# Side-chain substitutions in a nanobody directed at a pyrin domain-containing protein

The target is a pyrin domain-containing protein from the fish group Percomorphaceae, and the sequence used may represent a single domain of it.

Target sequence: LGASSDSTCRIMLNRLGSEDLKTFQRFLSLRTDPISVSRLEAADRTRTVDLMVQKYHAEGAKEVTEEILRKMSYNQLAAALNKS

The site is mostly helical and brings together two stretches of the target, one around R15 and D20 and the other running from L69 towards the C-terminus. The starting nanobody meets it with its CDR2 and CDR3 loops and several framework residues.

Starting nanobody: QVQLQESGGGLVQPGGSLRLSCAASGFISSNVIMGWFRQAPGKEREFVAASQSSLGLTNYADSVKGRFTISTDNAKNTVYLQMNSLNSGDTAVYYCAALELFGGGLFTGDGFLYWGQGTQVTVSS

In silico complex, binder last:
């Protein structure tokens, strides 16, 4: 239960396809307080969550996850507008 | 055939509130981003707010953060825009938009972008 923020991160990342996970990981590596590309390169969803919790702690990992997913959602909408 | 129908626009005094609604039908995919754009006379259409229903995530333009709230009623396939603390800069035609996505991931793949007919919001003293 102390993992409710951790569980939220796992639930959200489990909904990503493999290409979405790679995009998510790229955003993690581009943050001002990044997780390095080398640590993420072979990471699955579980390992990615573990790395986020290790670096940002449980609540921080949730906040970072939501921030990145918001950016990805906006980017998808913006890309569709440019094609139309 | 996807249809989006806006309602709730009107004339309001500065500082006032309005609630816009957009009723949607015809989506095949469960992966839809719904949102609001606005266009003032002589200006380009600009982003206001969007909701990614699958993840419960929302985005807002900086100019409306803290004043506008997007929400959804999934049982009615309806998205709302609650607009508070309105000022003259909010005067515009507000358009409901929906991006219906088809692909393996939530953000991967192409989609189809649909627009409503627009509803006028006018803020005047």
């Amino acid at each position: 239960l102390g993992a409710s923020s951790d569980s939220t991160c796992r639930i959200m990342l489990n909904r990503l396809g493999s290409e979405d996970l790679k995009t998510f990981q790229r955003f993690l590596s581009l943050r001002t307080d990044p997780i390095s590309v080398s640590r993420l390169e072979a990471a699955d969803r579980t390992r990615t969550v573990d790395l986020m919790v290790q670096k940002y702690h449980a609540e921080g990992a949730k906040e970072v996850t939501e921030e990145i997913l918001r950016k990805m959602s906006y980017n998808q909408l913006a890309a569709a507008l440019n094609k139309s | 055939q996807v249809q989006l129908q806006e309602s709730g626009g009107g004339l309001v005094q500065p500082g006032g509130s309005l609630r816009l609604s957009c009723a949607a039908s015809g989506f095949i995919s469960s992966n839809v981003i719904m949102g609001w754009f606005r266009q003032a006379p002589g200006k380009e259409r600009e982003f206001v707010a969007a909701s990614q229903s699958s993840l419960g995530l929302t985005n807002y333009a900086d100019s409306v953060k803290g004043r506008f709230t997007i929400s959804t009623d999934n049982a009615k396939n309806t998205v709302y825009l609650q607009m508070n603390s309105l000022n003259s800069g909010d005067t515009a035609v507000y358009y409901c938009a929906a991006l219906e996505l088809f692909g393996g991931g939530l953000f991967t793949g192409d989609g189809f972008l649909y627009w409503g007919q627009g509803t006028q919001v006018t803020v005047s003293s």

Residues are numbered sequentially along each chain, without an antibody numbering scheme. Each mutant carries one nanobody substitution and is compared with the baseline, the best design at that point. All structures and binding outcomes are computational predictions and have not been measured by experiment.

(1) F107L alters a CDR3 residue that lies against target L16, D20, L69, M72 and S73, with backbone hydrogen bonds to D20 and Q76. The mutant scores level with the baseline and is not retained. Leucine keeps the D20 bond and the contacts with target L69, M72 and S73, which may be the essential ones.

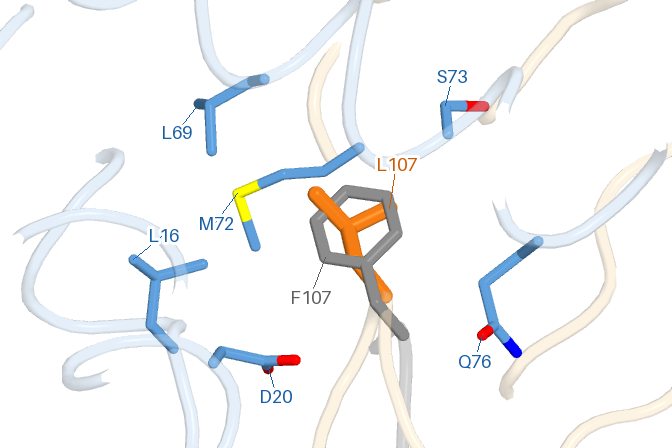
F107L is shown with target L16, D20, L69, M72, S73 and Q76, the old side chain in gray, the new in orange and the target residues in blue. Dashes in these pictures mark polar contacts in a single prediction; the discussion ignores those that don't recur across predictions.

(2) L55Q replaces a CDR2 leucine resting on target R15 and L69. The substitution is predicted to diminish binding. No reliable pose emerges, but a polar amide plausibly suits the target's leucine and the aliphatic stem of its arginine poorly.

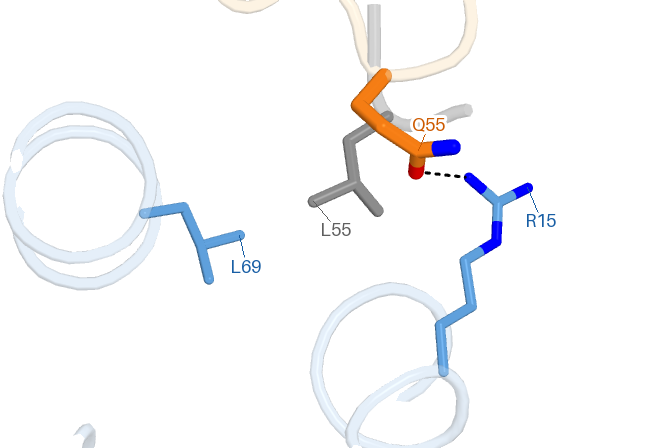
L55Q is shown with target R15 and L69.

(3) F107W enlarges the ring that sits among target L16, D20, L69, M72 and S73. This mutant scores below the baseline. Its placement is uncertain, and the indole may be too bulky for the space.

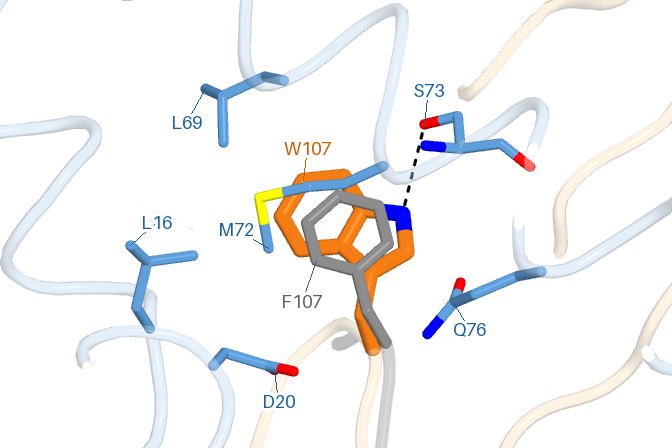
F107W appears among target L16, D20, L69, M72 and S73.

(4) I33A shortens a CDR1 residue that only grazes target S73 and Q76. A large predicted loss follows, with no dependable pose. Such light contacts do not explain the result; isoleucine may instead support the neighbouring binding loops.

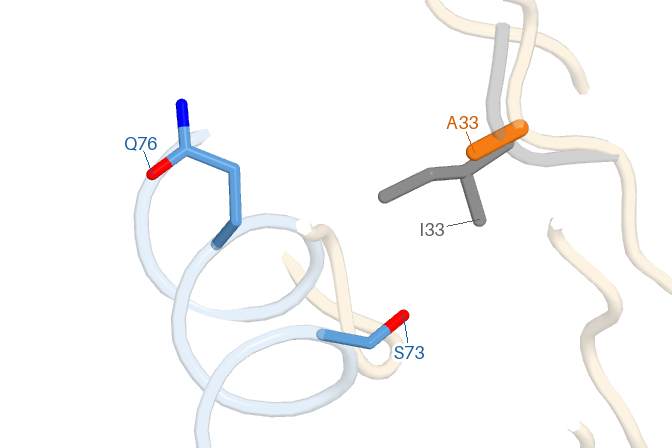
I33A is laid onto the earlier pose beside target S73 and Q76.

(5) L113T changes a CDR3 leucine in contact with target L81. The mutant scores far below the baseline and cannot be placed with confidence. Threonine, shorter and more polar, probably disrupts the hydrophobic cluster that nanobody F37, L113 and W115 form around that target residue.

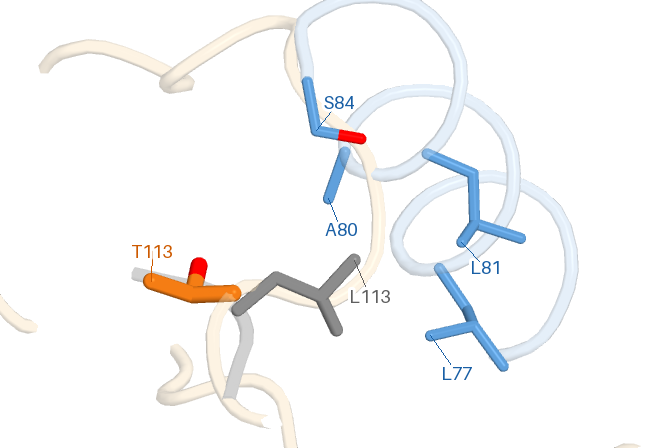
L113T is laid onto the earlier pose beside target L77, A80, L81 and S84.

(6) L106R puts a positive charge at a CDR3 position that touches target R15 and bonds through its backbone to D20. The result is a predicted loss. The binding geometry is unresolved, although repulsion from target R15 is a reasonable explanation.

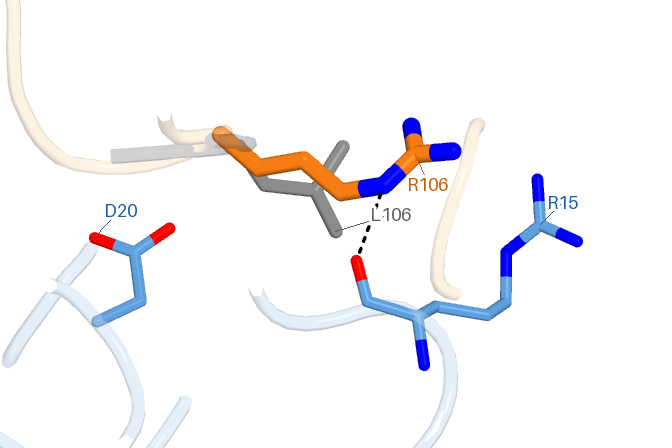
L106R is shown with target R15 and D20.

(7) G105N adds a side chain where CDR3 just brushes target G17 and D20. Predicted binding is essentially unchanged, and the baseline stands. Asparagine contacts target G17, E19 and D20 and hydrogen-bonds to the backbone of S18, E19 and D20. Nanobody F107 meanwhile loses its backbone bond to target Q76, perhaps offsetting these additions.

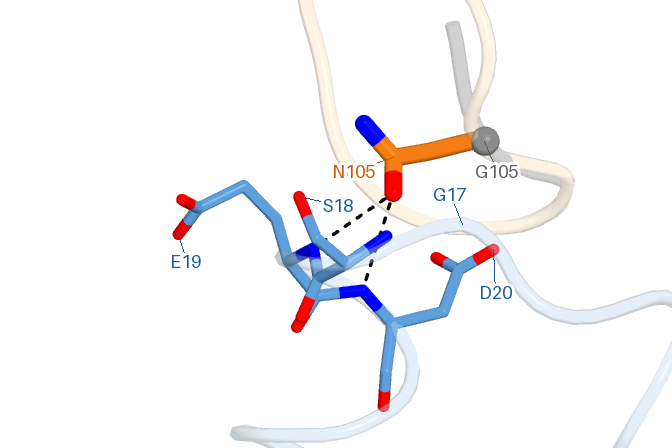
G105N appears beside target G17, S18, E19 and D20.

(8) F107Y adds a hydroxyl to the ring lying against target L16, D20, L69, M72 and S73. Binding is predicted to diminish, and no trustworthy pose is found. Together with the leucine and tryptophan mutants, this suggests a space that tolerates a smaller nonpolar group but resists extra bulk or polarity.

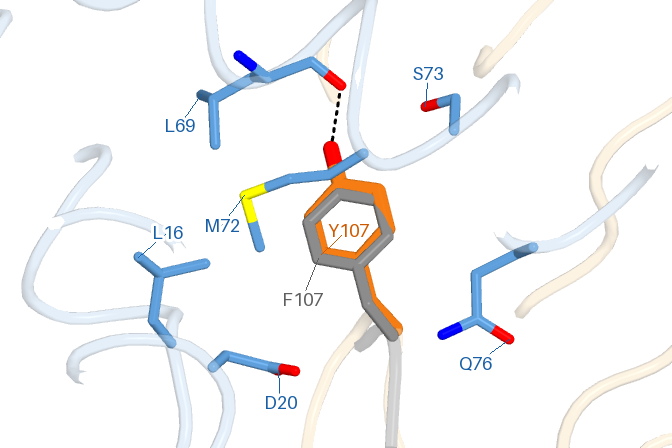
F107Y appears among target L16, D20, L69, M72 and S73.

(9) T108V exchanges a hydroxyl for a methyl in a CDR3 residue that hydrogen-bonds to target D20 through both side chain and backbone. The mutant scores below the baseline. Its contacts are uncertain, but valine cannot make the side-chain bond, which is the likely cost.

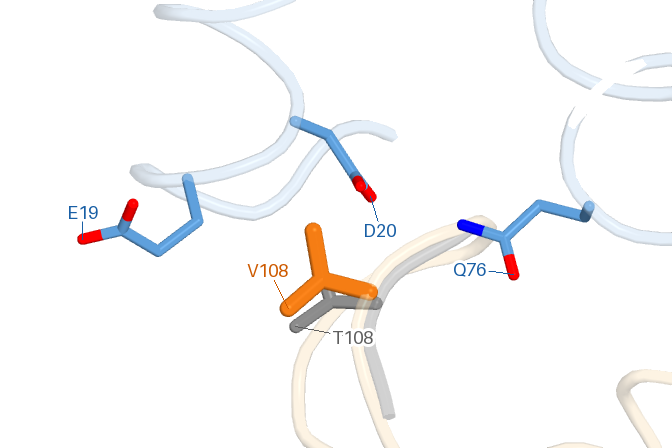
T108V is shown with target E19, D20 and Q76.

(10) L101E introduces an acid where a CDR3 leucine leans on target Q76. There is no clear predicted gain or loss, so leucine stays. Glutamate keeps that contact and adds a hydrogen bond to Q76, possibly balanced by the loss of the side-chain bond from nanobody T108 to target D20.

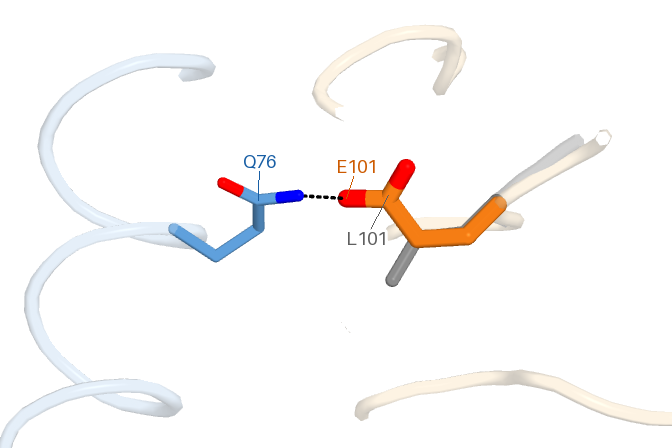
L101E is shown with target Q76.

(11) L55F places an aromatic ring at the CDR2 position touching target R15 and L69. The modelled interface improves, and the mutant becomes the baseline. Phenylalanine retains both contacts and also reaches target M12. Given the loss with glutamine, this patch appears to reward nonpolar surface.

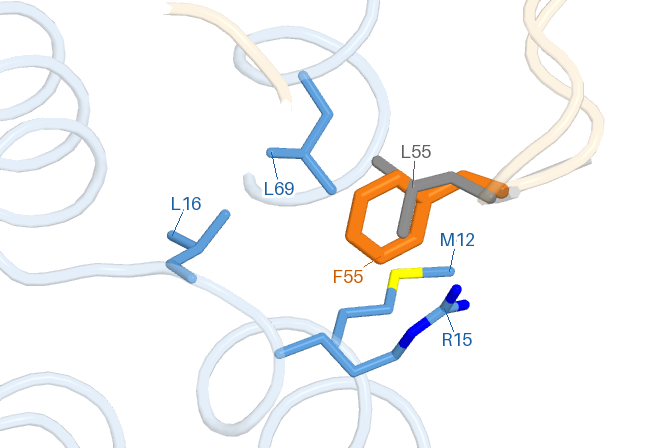
L55F appears beside target M12, R15, L16 and L69.

(12) I33P alters the CDR1 isoleucine, which in this baseline rests against target Q76. The modelled interface deteriorates. Proline scarcely reaches Q76, and nanobody N59 loses its bond to the backbone of target R70, although nanobody L106 gains a backbone bond to target Q76. Like alanine, proline may give the surrounding loops too little support.

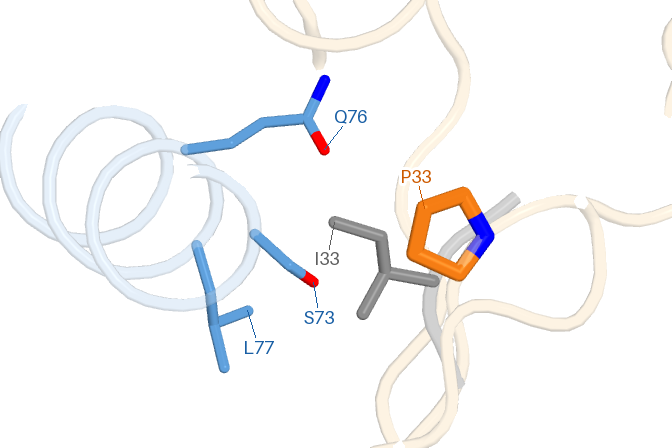
I33P is shown with target S73, Q76 and L77.

(13) G105N is now made alongside L55F, at a glycine that only skims target D20. The substitution is predicted to boost binding and is carried forward. Asparagine makes the same contacts with target G17 to D20 as before, while nanobody T108 gains a bond to the backbone of target D20 and a contact with T23. The different outcome may therefore reflect how the rest of CDR3 settles.

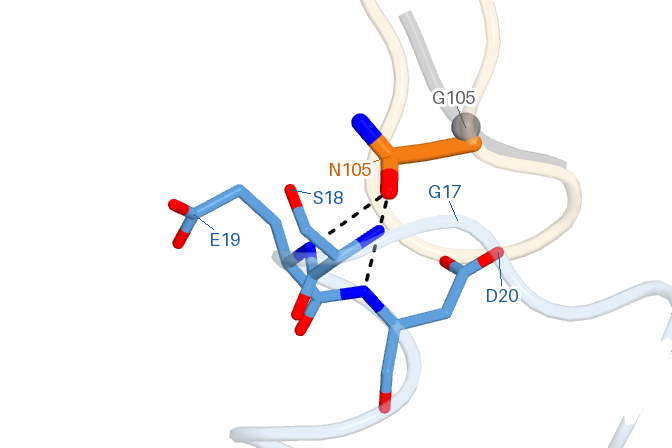
G105N is shown with target G17, S18, E19 and D20.

(14) L101F enlarges the CDR3 residue lying on target Q76. The mutant scores above the baseline and replaces it. Phenylalanine still contacts only Q76, but nanobody G104 gains a backbone bond with target G17, and nanobody D110 regains the starting design's salt bridge to target K83. Nanobody T108 loses its hold on target E19 and the D20 backbone. The benefit may come from broader coverage of Q76 or from the shift in the loop.

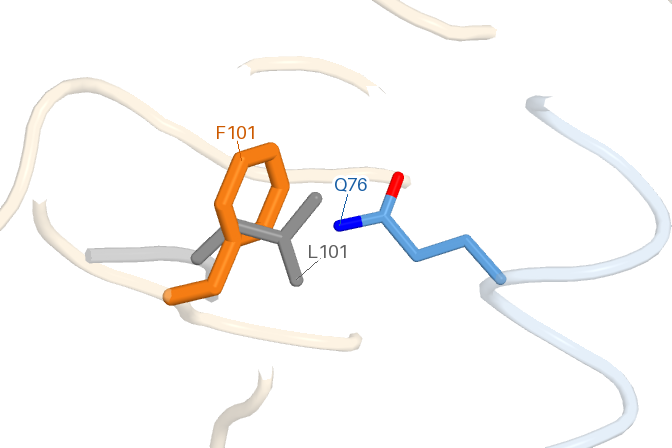
L101F appears beside target Q76.

(15) S54K lengthens a CDR2 residue whose backbone hydrogen-bonds to target R15. The modelled interface deteriorates sharply. That bond survives and some new contacts form elsewhere, but nanobody I33, Q52 and G104 lose their respective contacts with target Q76, S73 and G17. A long cationic chain near target R15 may displace the loops.

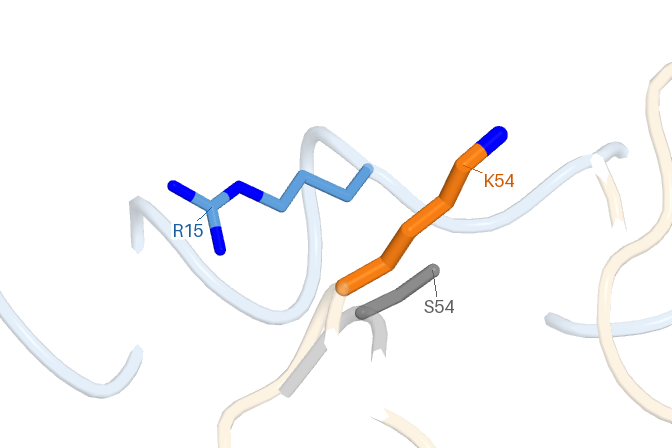
S54K is shown with target R15.

(16) Q52R replaces a CDR2 glutamine that sits against target S73. The mutant scores about the same as the baseline and is set aside. Arginine hydrogen-bonds to target S73 and Q76, and the backbone of nanobody L106 also bonds to Q76. Nanobody I33 and L57, however, lose contact with target Q76 and R70 respectively, so the new bonds seem to be traded for packing.

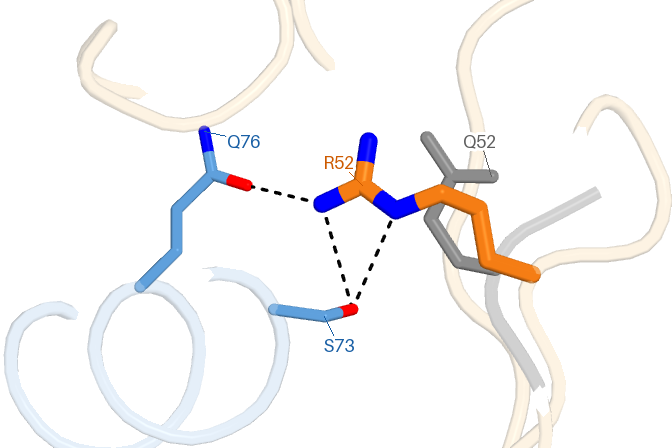
Q52R appears beside target S73 and Q76.

(17) N105T changes the CDR3 asparagine that contacts target G17 and bonds to the backbone of S18, E19 and D20. The predicted loss is large. Threonine makes only glancing contact with D20, and the bond between nanobody G104 and target G17 disappears amid other rearrangements. The shorter, branched side chain probably cannot reproduce the amide's hydrogen bonds.

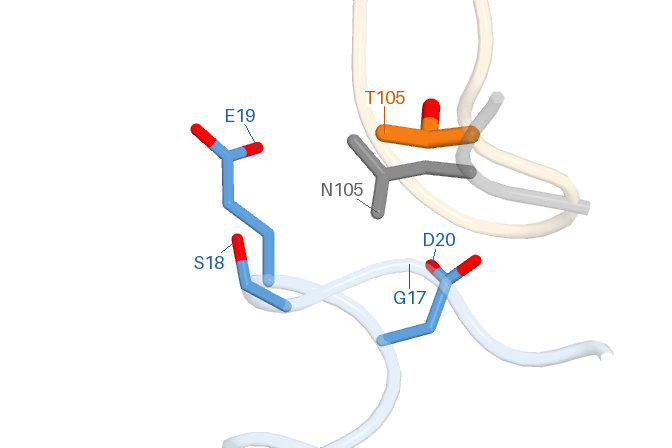
N105T is shown with target G17, S18, E19 and D20.

The best design overall combines L55F, G105N and L101F. It scores far above the starting nanobody, and its interface is modelled with confidence.

Final nanobody: QVQLQESGGGLVQPGGSLRLSCAASGFISSNVIMGWFRQAPGKEREFVAASQSSFGLTNYADSVKGRFTISTDNAKNTVYLQMNSLNSGDTAVYYCAALEFFGGNLFTGDGFLYWGQGTQVTVSS

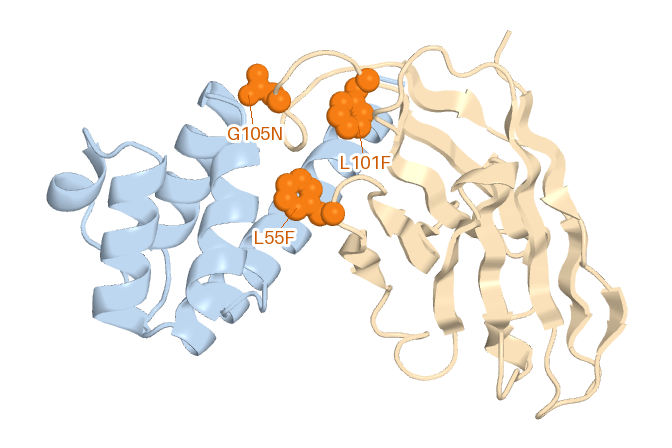
The final complex is shown with the target in pale blue, the nanobody in pale orange and the side chains that differ from the start as orange spheres.

The predictions favor a binder that covers this target's nonpolar patches while hydrogen-bonding around target D20. Nanobody position 107 suits phenylalanine or leucine against target L69 and M72. Phenylalanine is preferred at position 55, over target M12, R15 and L69, and at position 101, over target Q76. Leucine at 113 joins the framework aromatics, which are untested here, in covering target L81. On the polar side, the models favor threonine at nanobody position 108 and asparagine at 105, although the advantage of asparagine over glycine appears only with F55 present.

The predictions also favor keeping nanobody I33, despite its sparse contacts. They argue against tryptophan or tyrosine at 107, polar replacements at 55 and 113, and long cationic side chains at 54 and 106, near target R15. Added hydrogen bonds appear to offer little when existing contacts are lost in exchange.